Q: The target is a Kazal-like domain-containing protein from Neopterygii: MWNFTQLTFVLLSVAVLARGASLPDGTTEADCSQYSMPMCPRNYEPVCGSDGTSYSNECMLCFENMEQKSDVHIRRKGEC

The starting antibody Fv is: VH: QVQLQESGPGLVKPSQTLSLTCSFSGFSLSEYGVFVGWIRQPSGKGLEWLAYIPGDDNTSYNPSLKSRLTISKDTSKNQVSLKITSVTAADTAVYFCARLYPTSYDYWGQGTLVTVSS VL: DIQMTQSTSSLSASVGDRVTITCRASQRVGVFLAWYQQKPGKAVKLLIYYTNNLQSGVPSRFSGSGSGTDYTLTISSLQQEDFATYFCQQLHSLSDTFGQGTKLEIK

Backbone model:
Amino acid sequence: MWNFTQLTFVLLSVAVLARGASLPDGTTEADCSQYSMPMCPRNYEPVCGSDGTSYSNECMLCFENMEQKSDVHIRRKGEC
Amino acid sequence: QVQLQESGPGLVKPSQTLSLTCSFSGFSLSEYGVFVGWIRQPSGKGLEWLAYIPGDDNTSYNPSLKSRLTISKDTSKNQVSLKITSVTAADTAVYFCARLYPTSYDYWGQGTLVTVSS
Amino acid sequence: DIQMTQSTSSLSASVGDRVTITCRASQRVGVFLAWYQQKPGKAVKLLIYYTNNLQSGVPSRFSGSGSGTDYTLTISSLQQEDFATYFCQQLHSLSDTFGQGTKLEIK
């Protein structure tokens, strides 16, 4: 059974993650729903994370967020 | 029951091409997200990654050695091969093949020693 | 290219000791760090993947920790079979790199 806080969190997380939504600080949420983590492709399509880290591809940024329970967003395409 | 086994020439003369074969069982390169890679270790030194290859031929090479390396596969025989051209004494090492899945080398062969000597 | 540094090349310890082996990355590697054990005449063994996840079949006395650029492998109570060389490896870039290794020797 879900309380109001859990339902609100799930709805916000799904909307942001699924759509690659733009955020007020000019970053975007990664679209992590498209990946079957922990398996990531090893293609090189870098993204610059809001944490200042260059990730080799979006899937690796998504995995970092899942494993560390962090909320790194995409600052821009390409390396930082 | 994942197993990998390296085979190679043991001794190679300078300037020749070193050819190595990795034979494996218990998995297939056709499985999604599976790679086989080559790592070497000169005596008393650290591990140096050389290359890896997935089932879809999207290979990757160590940039410092790329001009001398060729990795290839025969998926039907569960084999991966590595060639290193123009060898010198610096290429003397134990050569390992290992499965990369999904992002770590989780199973390794025992290694094969290759000595480059005139 | 991301360089991995294990500042201690060799470490002496006794059975029962708590041992810590360190690894430093030249830039941030996040969760993407693995630890390996190498013994002479045996296949290299994966111990820890994604910084702190224990590989199946590895004893629970092994643990990993760290974040950003600084990582540790800890053996909580050293056993006779743990004398080996230990390597870290970053998996953040798609050009894999290893630390140079730390040899753990019997005191």

A: All structures and mutation effects here are computed predictions, not measurements.

Q: Numbering each chain sequentially, would light-chain mutations L:V31M and L:L94Q raise or lower predicted binding?

A: Lower it sharply, most likely. L:Val31 lies against target Phe63, Glu64, Glu67 and Gln68, and L:Leu94 against target Arg42, Asn43, Tyr44 and Ser56. The variant cannot be placed reliably, so no new contacts explain the loss.

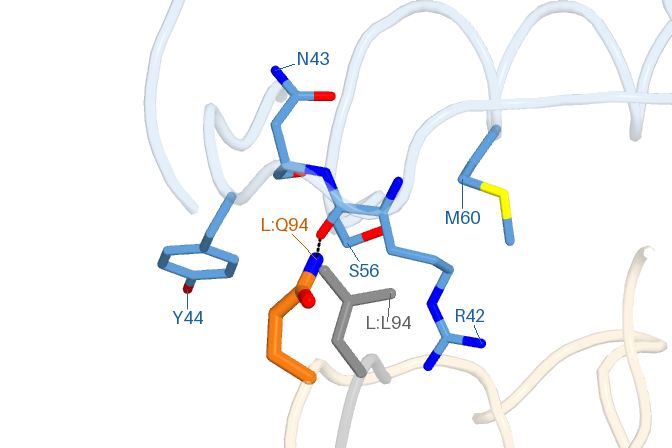
L:L94Q (old side chain gray, new orange) with target Arg42, Asn43, Tyr44 and Ser56 (blue). Throughout, dashed lines are the polar contacts of just the one model drawn; the text goes by what most predictions agree on, which may be fewer bonds.

Q: Does heavy-chain H:P102F with L:G30A improve complementarity?

A: Yes, predicted binding improves greatly, making this the best design so far. H:Pro102 meets only target Met39, whereas phenylalanine also covers Cys40 and Pro41. L:Gly30 grazes target Glu64, whereas alanine rests on Phe63. Added nonpolar contact plausibly helps, but the pose also shifts, and neither mutation is isolated.

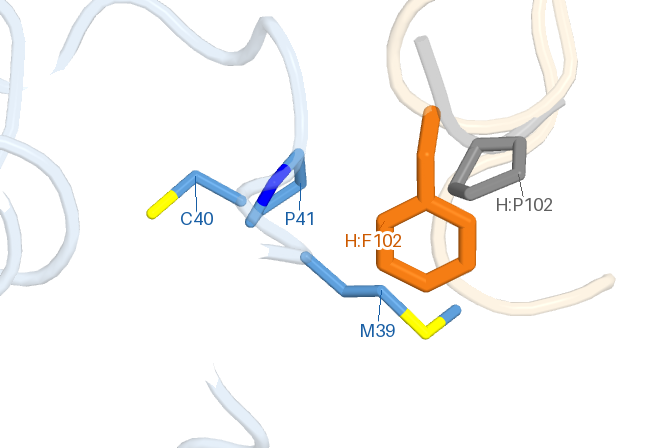
H:P102F with target Met39, Cys40 and Pro41, the old binder overlaid on the new pose.

Q: Building on that, up, down or flat: predicted binding after H:F102Y and L:D96E?

A: Predicted about flat, so neither is kept. Tyrosine covers the same target residues as phenylalanine, and glutamate preserves the salt bridge to target Arg42.

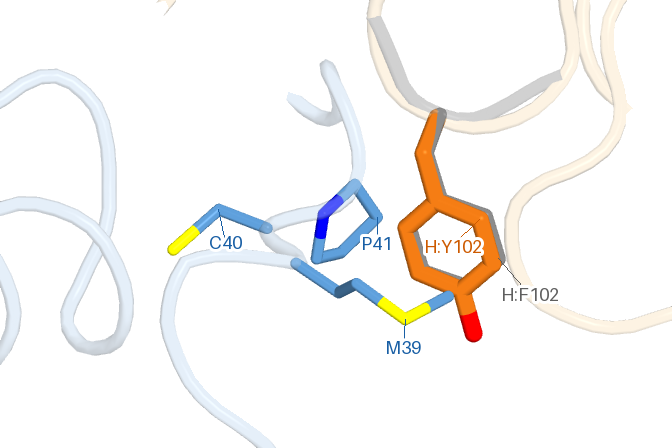
H:F102Y with target Met39, Cys40 and Pro41.

Q: Should H:F102M with L:D96Y raise or lower modelled binding?

A: Lower it greatly, most likely. The ring on target Met39 to Pro41 goes, as does the charge pairing with target Arg42. Either could matter, but there is no dependable pose to inspect.

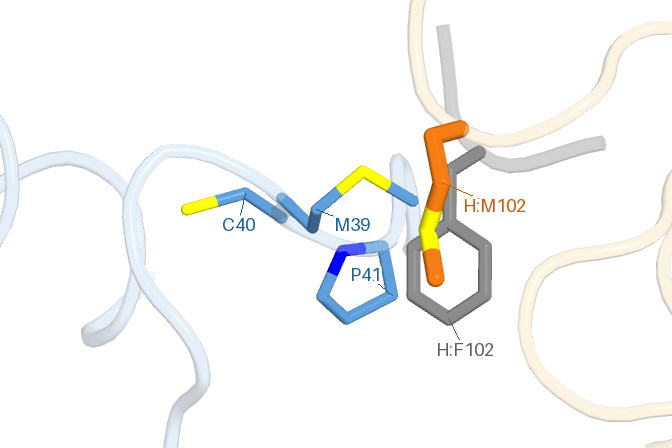
H:F102M with target Met39, Cys40 and Pro41.

Q: Do H:Y52V and L:F32I improve the fit?

A: No, modelled binding worsens greatly. Valine still touches target Arg42 but cannot make H:Tyr52's hydrogen bond. Isoleucine, like L:Phe32, meets target Met60 and Phe63, yet neighbouring L:Ala30 and L:Val31 lose contacts, suggesting the ring helps seat this loop.

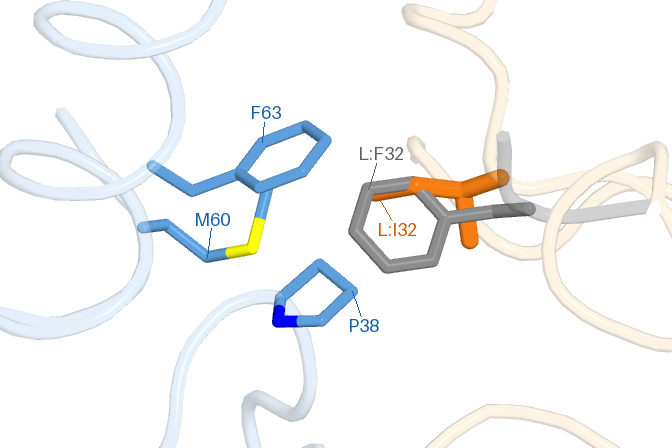
L:F32I with target Pro38, Met60 and Phe63.

Q: Up, down or flat after H:N58E and L:F32L?

A: Far down, by prediction. Glutamate loses H:Asn58's hydrogen bond to the backbone of target Tyr44. Leucine still reaches target Met60 and Phe63, but L:Ala30 leaves target Phe63 and L:Val31 leaves target Pro38.

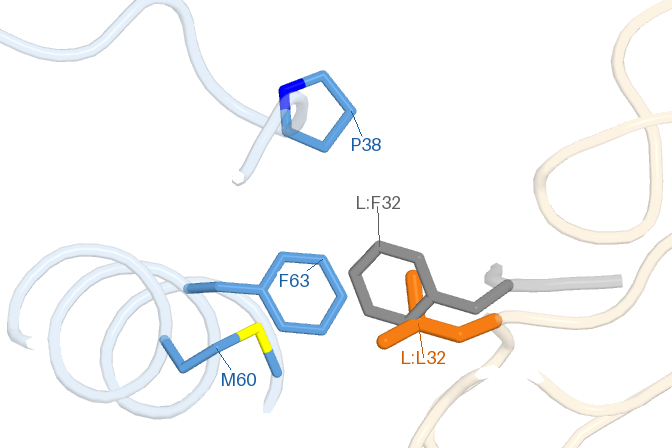
L:F32L with target Pro38, Met60 and Phe63.

Q: Would H:F35L, H:Y52G and L:R28Y raise or lower computed binding?

A: Lower it substantially, most likely. H:Phe35 and H:Tyr52 both lie against target Arg42; leucine keeps that contact but loses Asn43, and glycine makes no lasting contact. L:Arg28's salt bridges to target Glu64 and Glu67 give way to a hydrogen bond with Glu67.

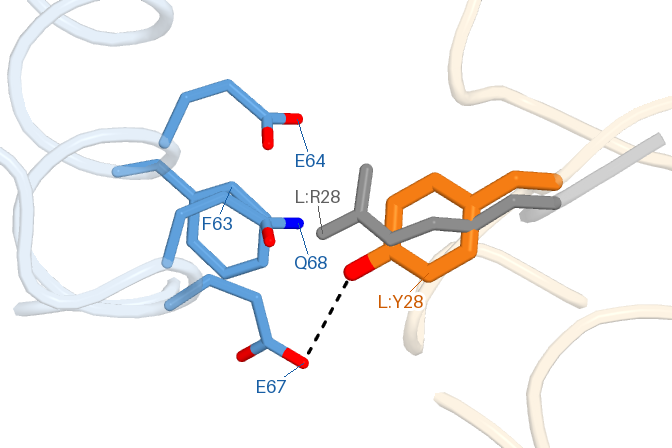
L:R28Y with target Phe63, Glu64, Glu67 and Gln68.

Q: Do L:F32L and L:L91Q improve complementarity?

A: No, predicted binding worsens. L:Leu32 retains target Met60 and Phe63, but L:Val31 slips off target Pro38 and Phe63. Glutamine only brushes target Arg42, where L:Leu91 makes a backbone hydrogen bond.

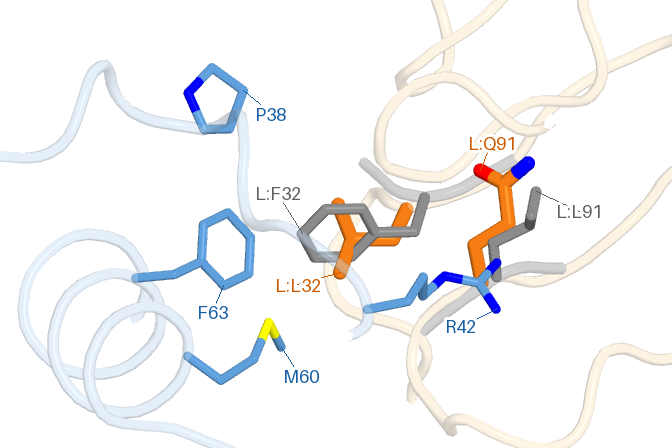
L:F32L and L:L91Q with target Pro38, Arg42, Met60 and Phe63.

Q: Up, down or flat with H:T103W, L:A30W and L:S93D?

A: Predicted far down. H:Trp103 engages target Cys40, Arg42 and Met60, where threonine hardly makes contact. L:Trp30 meets target Glu64 and Gln68 instead of Phe63, and aspartate loses L:Ser93's backbone hydrogen bond to target Arg42. The added contacts apparently do not make up for those disturbed.

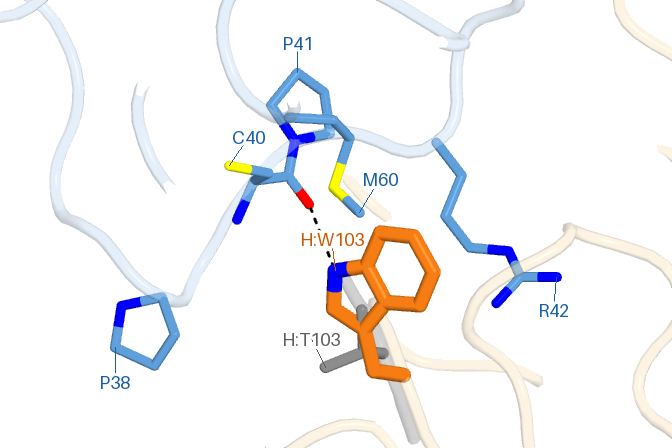
H:T103W with target Cys40, Arg42 and Met60.

Q: Should L:F32Y, L:Y50I and L:L91D raise or lower predicted binding?

A: Lower it, most likely. L:Tyr32 adds a hydrogen bond to target Pro38's backbone, L:Ile50 keeps target Pro38 and Met39, and L:Asp91 trades a backbone hydrogen bond for a salt bridge with target Arg42. Although L:Ser93 loses its bond to that arginine, the contacts don't clearly explain the drop.

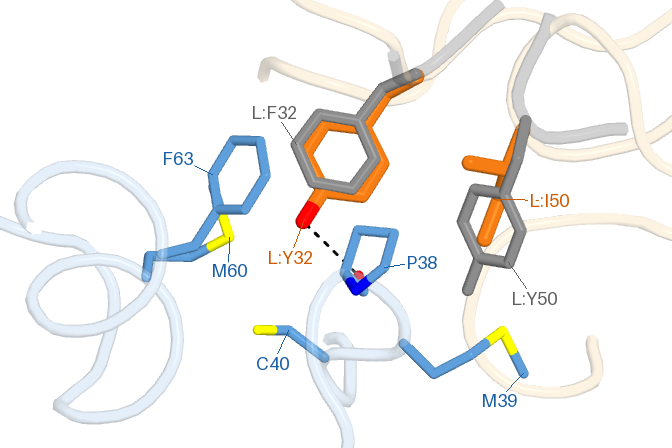
L:F32Y and L:Y50I with target Pro38, Met39, Met60 and Phe63.

Q: Do H:Y32N and L:A30I improve the fit?

A: No, computed binding worsens greatly. H:Tyr32 rests on target Pro41 and L:Ala30 on target Phe63. Losing the ring or crowding the alanine's site might be responsible, but the new pose is too uncertain to tell.

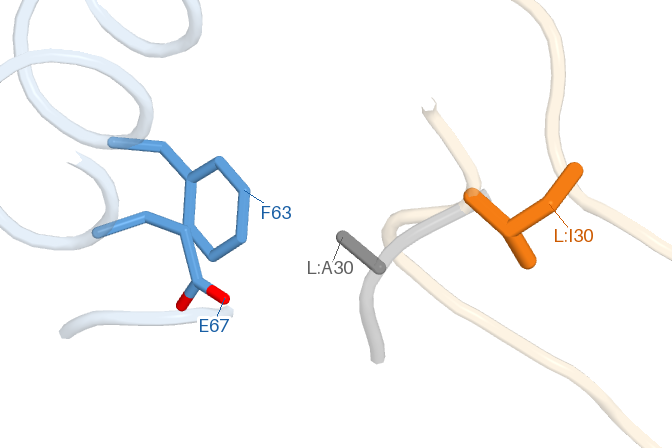
L:A30I with target Phe63 and Glu67, the variant overlaid on the earlier design's pose.

Q: Up, down or flat after H:F102W and L:F32M?

A: Far down, as modelled. Both replacements touch the same target residues as the phenylalanines, but L:Val31 loses target Pro38 and Phe63. That echoes other variants without a ring at L:32, though tryptophan's bulk may contribute.

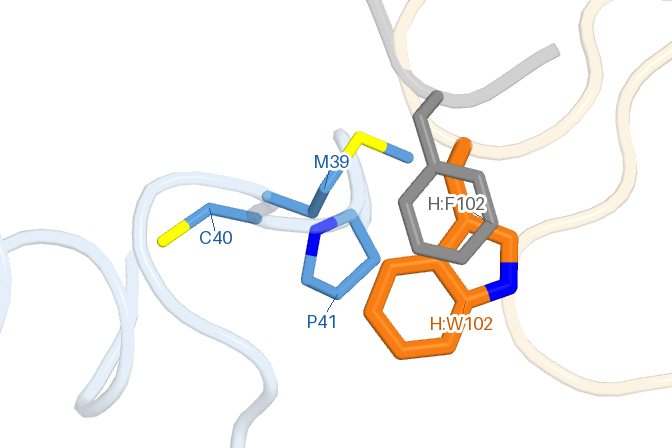
H:F102W with target Met39, Cys40 and Pro41.

Q: Would H:L100E with L:F32V raise or lower modelled binding?

A: Lower it steeply, most likely. Glutamate replaces H:Leu100's packing against target Arg42 with a salt bridge, but valine loses hold of target Met60 and Phe63, probably because it is too short. H:Asn58's hydrogen bond also disappears.

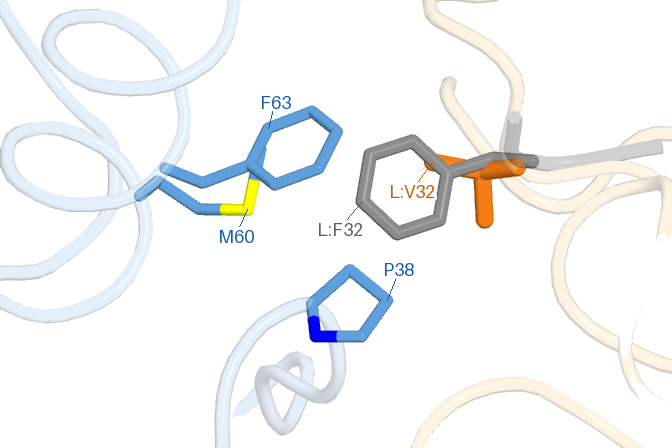
L:F32V with target Pro38, Met60 and Phe63.

Q: Do H:T103S and L:H92Y improve complementarity?

A: Yes, predicted binding improves, and both join the best design so far. Serine, like threonine, only skims target Cys40 and Arg42. Tyrosine keeps histidine's hydrogen bond to target Glu64 and adds contact with Met60. That larger ring may explain the gain, though it is not tested alone.

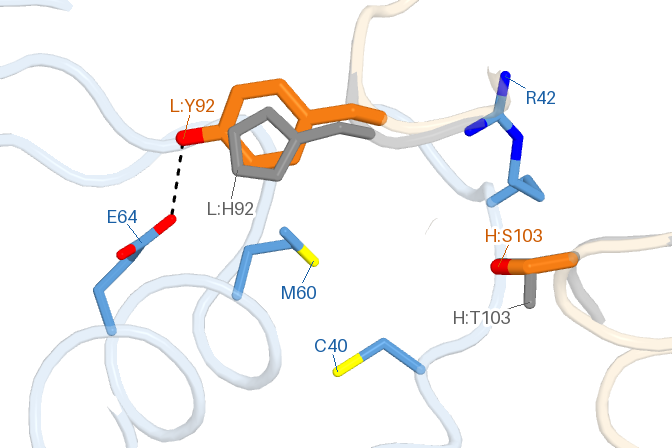
L:H92Y and H:T103S with target Cys40, Arg42, Met60 and Glu64.

Q: From there, up, down or flat with L:R28N, L:A30W and L:D96W?

A: Predicted far down. The salt bridges from L:Arg28 to target Glu64 and L:Asp96 to target Arg42 vanish. L:Trp30 spreads from target Phe63 along the helix and L:Trp96 leans on target Arg42, but bulk seems a poor substitute for charge pairing.

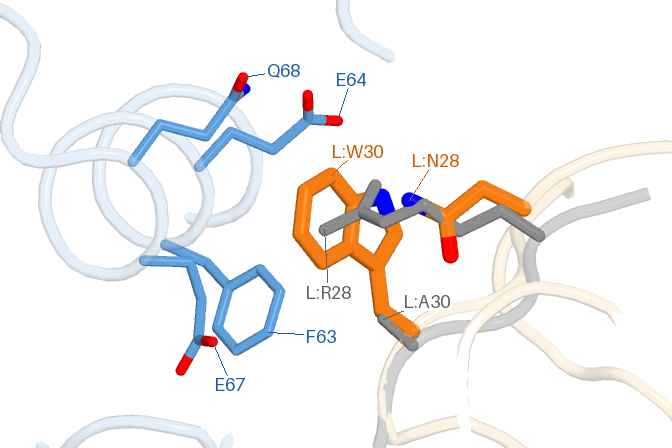
L:A30W and L:R28N with target Phe63, Glu64, Glu67 and Gln68.

Q: Should H:P54N, H:D56E and L:L91G raise or lower computed binding?

A: Raise it, most likely, and all three are kept. H:Asn54, like proline, scarcely reaches target Asn43. H:Glu56 loses aspartate's hydrogen bond to target Asn43 and stays near like-charged Glu45, while L:Gly91 loses the backbone bond to target Arg42. These contacts don't explain the gain, which may be indirect: H:Phe102 gains a backbone hydrogen bond to target Arg42, and L:Phe32 reaches target Pro38.

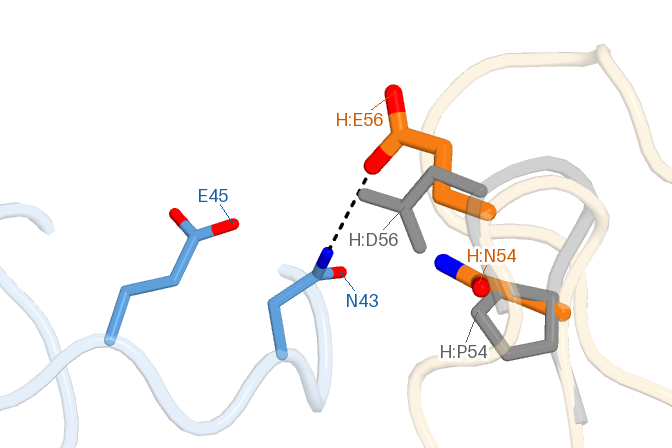
H:D56E and H:P54N with target Asn43 and Glu45.

Q: Do H:G33R and H:F102V improve that design's fit?

A: No, modelled binding worsens. Where glycine grazes target Pro41, arginine lies against it and hydrogen-bonds to target Met39's backbone. Valine, however, gives up the ring's contact with target Cys40 and Pro41, and H:Tyr101 leaves target Met39. Those losses may outweigh the additions.

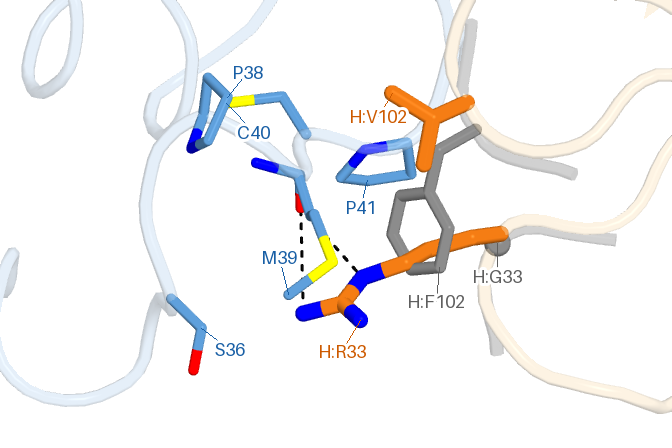
H:F102V and H:G33R with target Met39, Cys40 and Pro41.

Q: Which design is best overall?

A: The one carrying H:P54N, H:D56E, H:P102F, H:T103S, L:G30A, L:L91G and L:H92Y. Its interface is confidently modelled, and its predicted binding is far better than the starting design's.

Its sequence is: VH: QVQLQESGPGLVKPSQTLSLTCSFSGFSLSEYGVFVGWIRQPSGKGLEWLAYINGEDNTSYNPSLKSRLTISKDTSKNQVSLKITSVTAADTAVYFCARLYFSSYDYWGQGTLVTVSS VL: DIQMTQSTSSLSASVGDRVTITCRASQRVAVFLAWYQQKPGKAVKLLIYYTNNLQSGVPSRFSGSGSGTDYTLTISSLQQEDFATYFCQQGYSLSDTFGQGTKLEIK

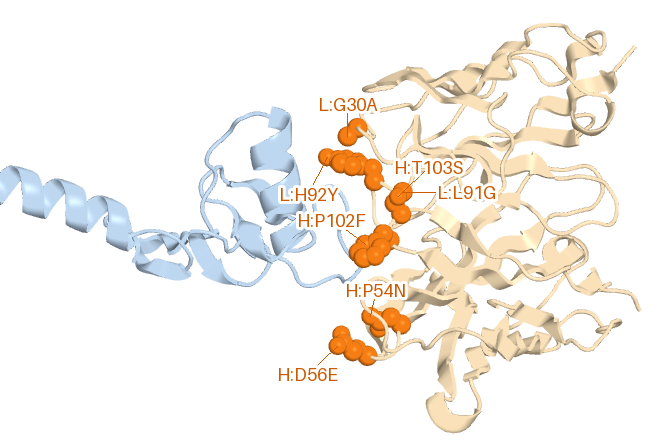
The final complex, target pale blue and binder pale orange, with side chains that differ from the start as orange spheres.

Q: What does this target want from a binder?

A: The predictions favor surrounding target Arg42 with an acid at L:96, the rings of H:Phe35 and H:Tyr52, and nonpolar H:Leu100 and L:Leu94, while H:Asn58 bonds to target Tyr44's backbone. Target Met39 to Pro41 suits phenylalanine or tyrosine at H:102, alongside H:Tyr32 and H:Tyr101.

On the target helix, they favor L:Phe32 against Met60 and Phe63, small L:Ala30 beside Phe63, L:Tyr92 spanning Met60 and Glu64, and positive L:Arg28 pairing with Glu64.

They argue against replacing L:Phe32, putting bulk at L:30, or trading salt bridges for aromatic rings. Because the mutations come in groups, each single-position preference remains an inference.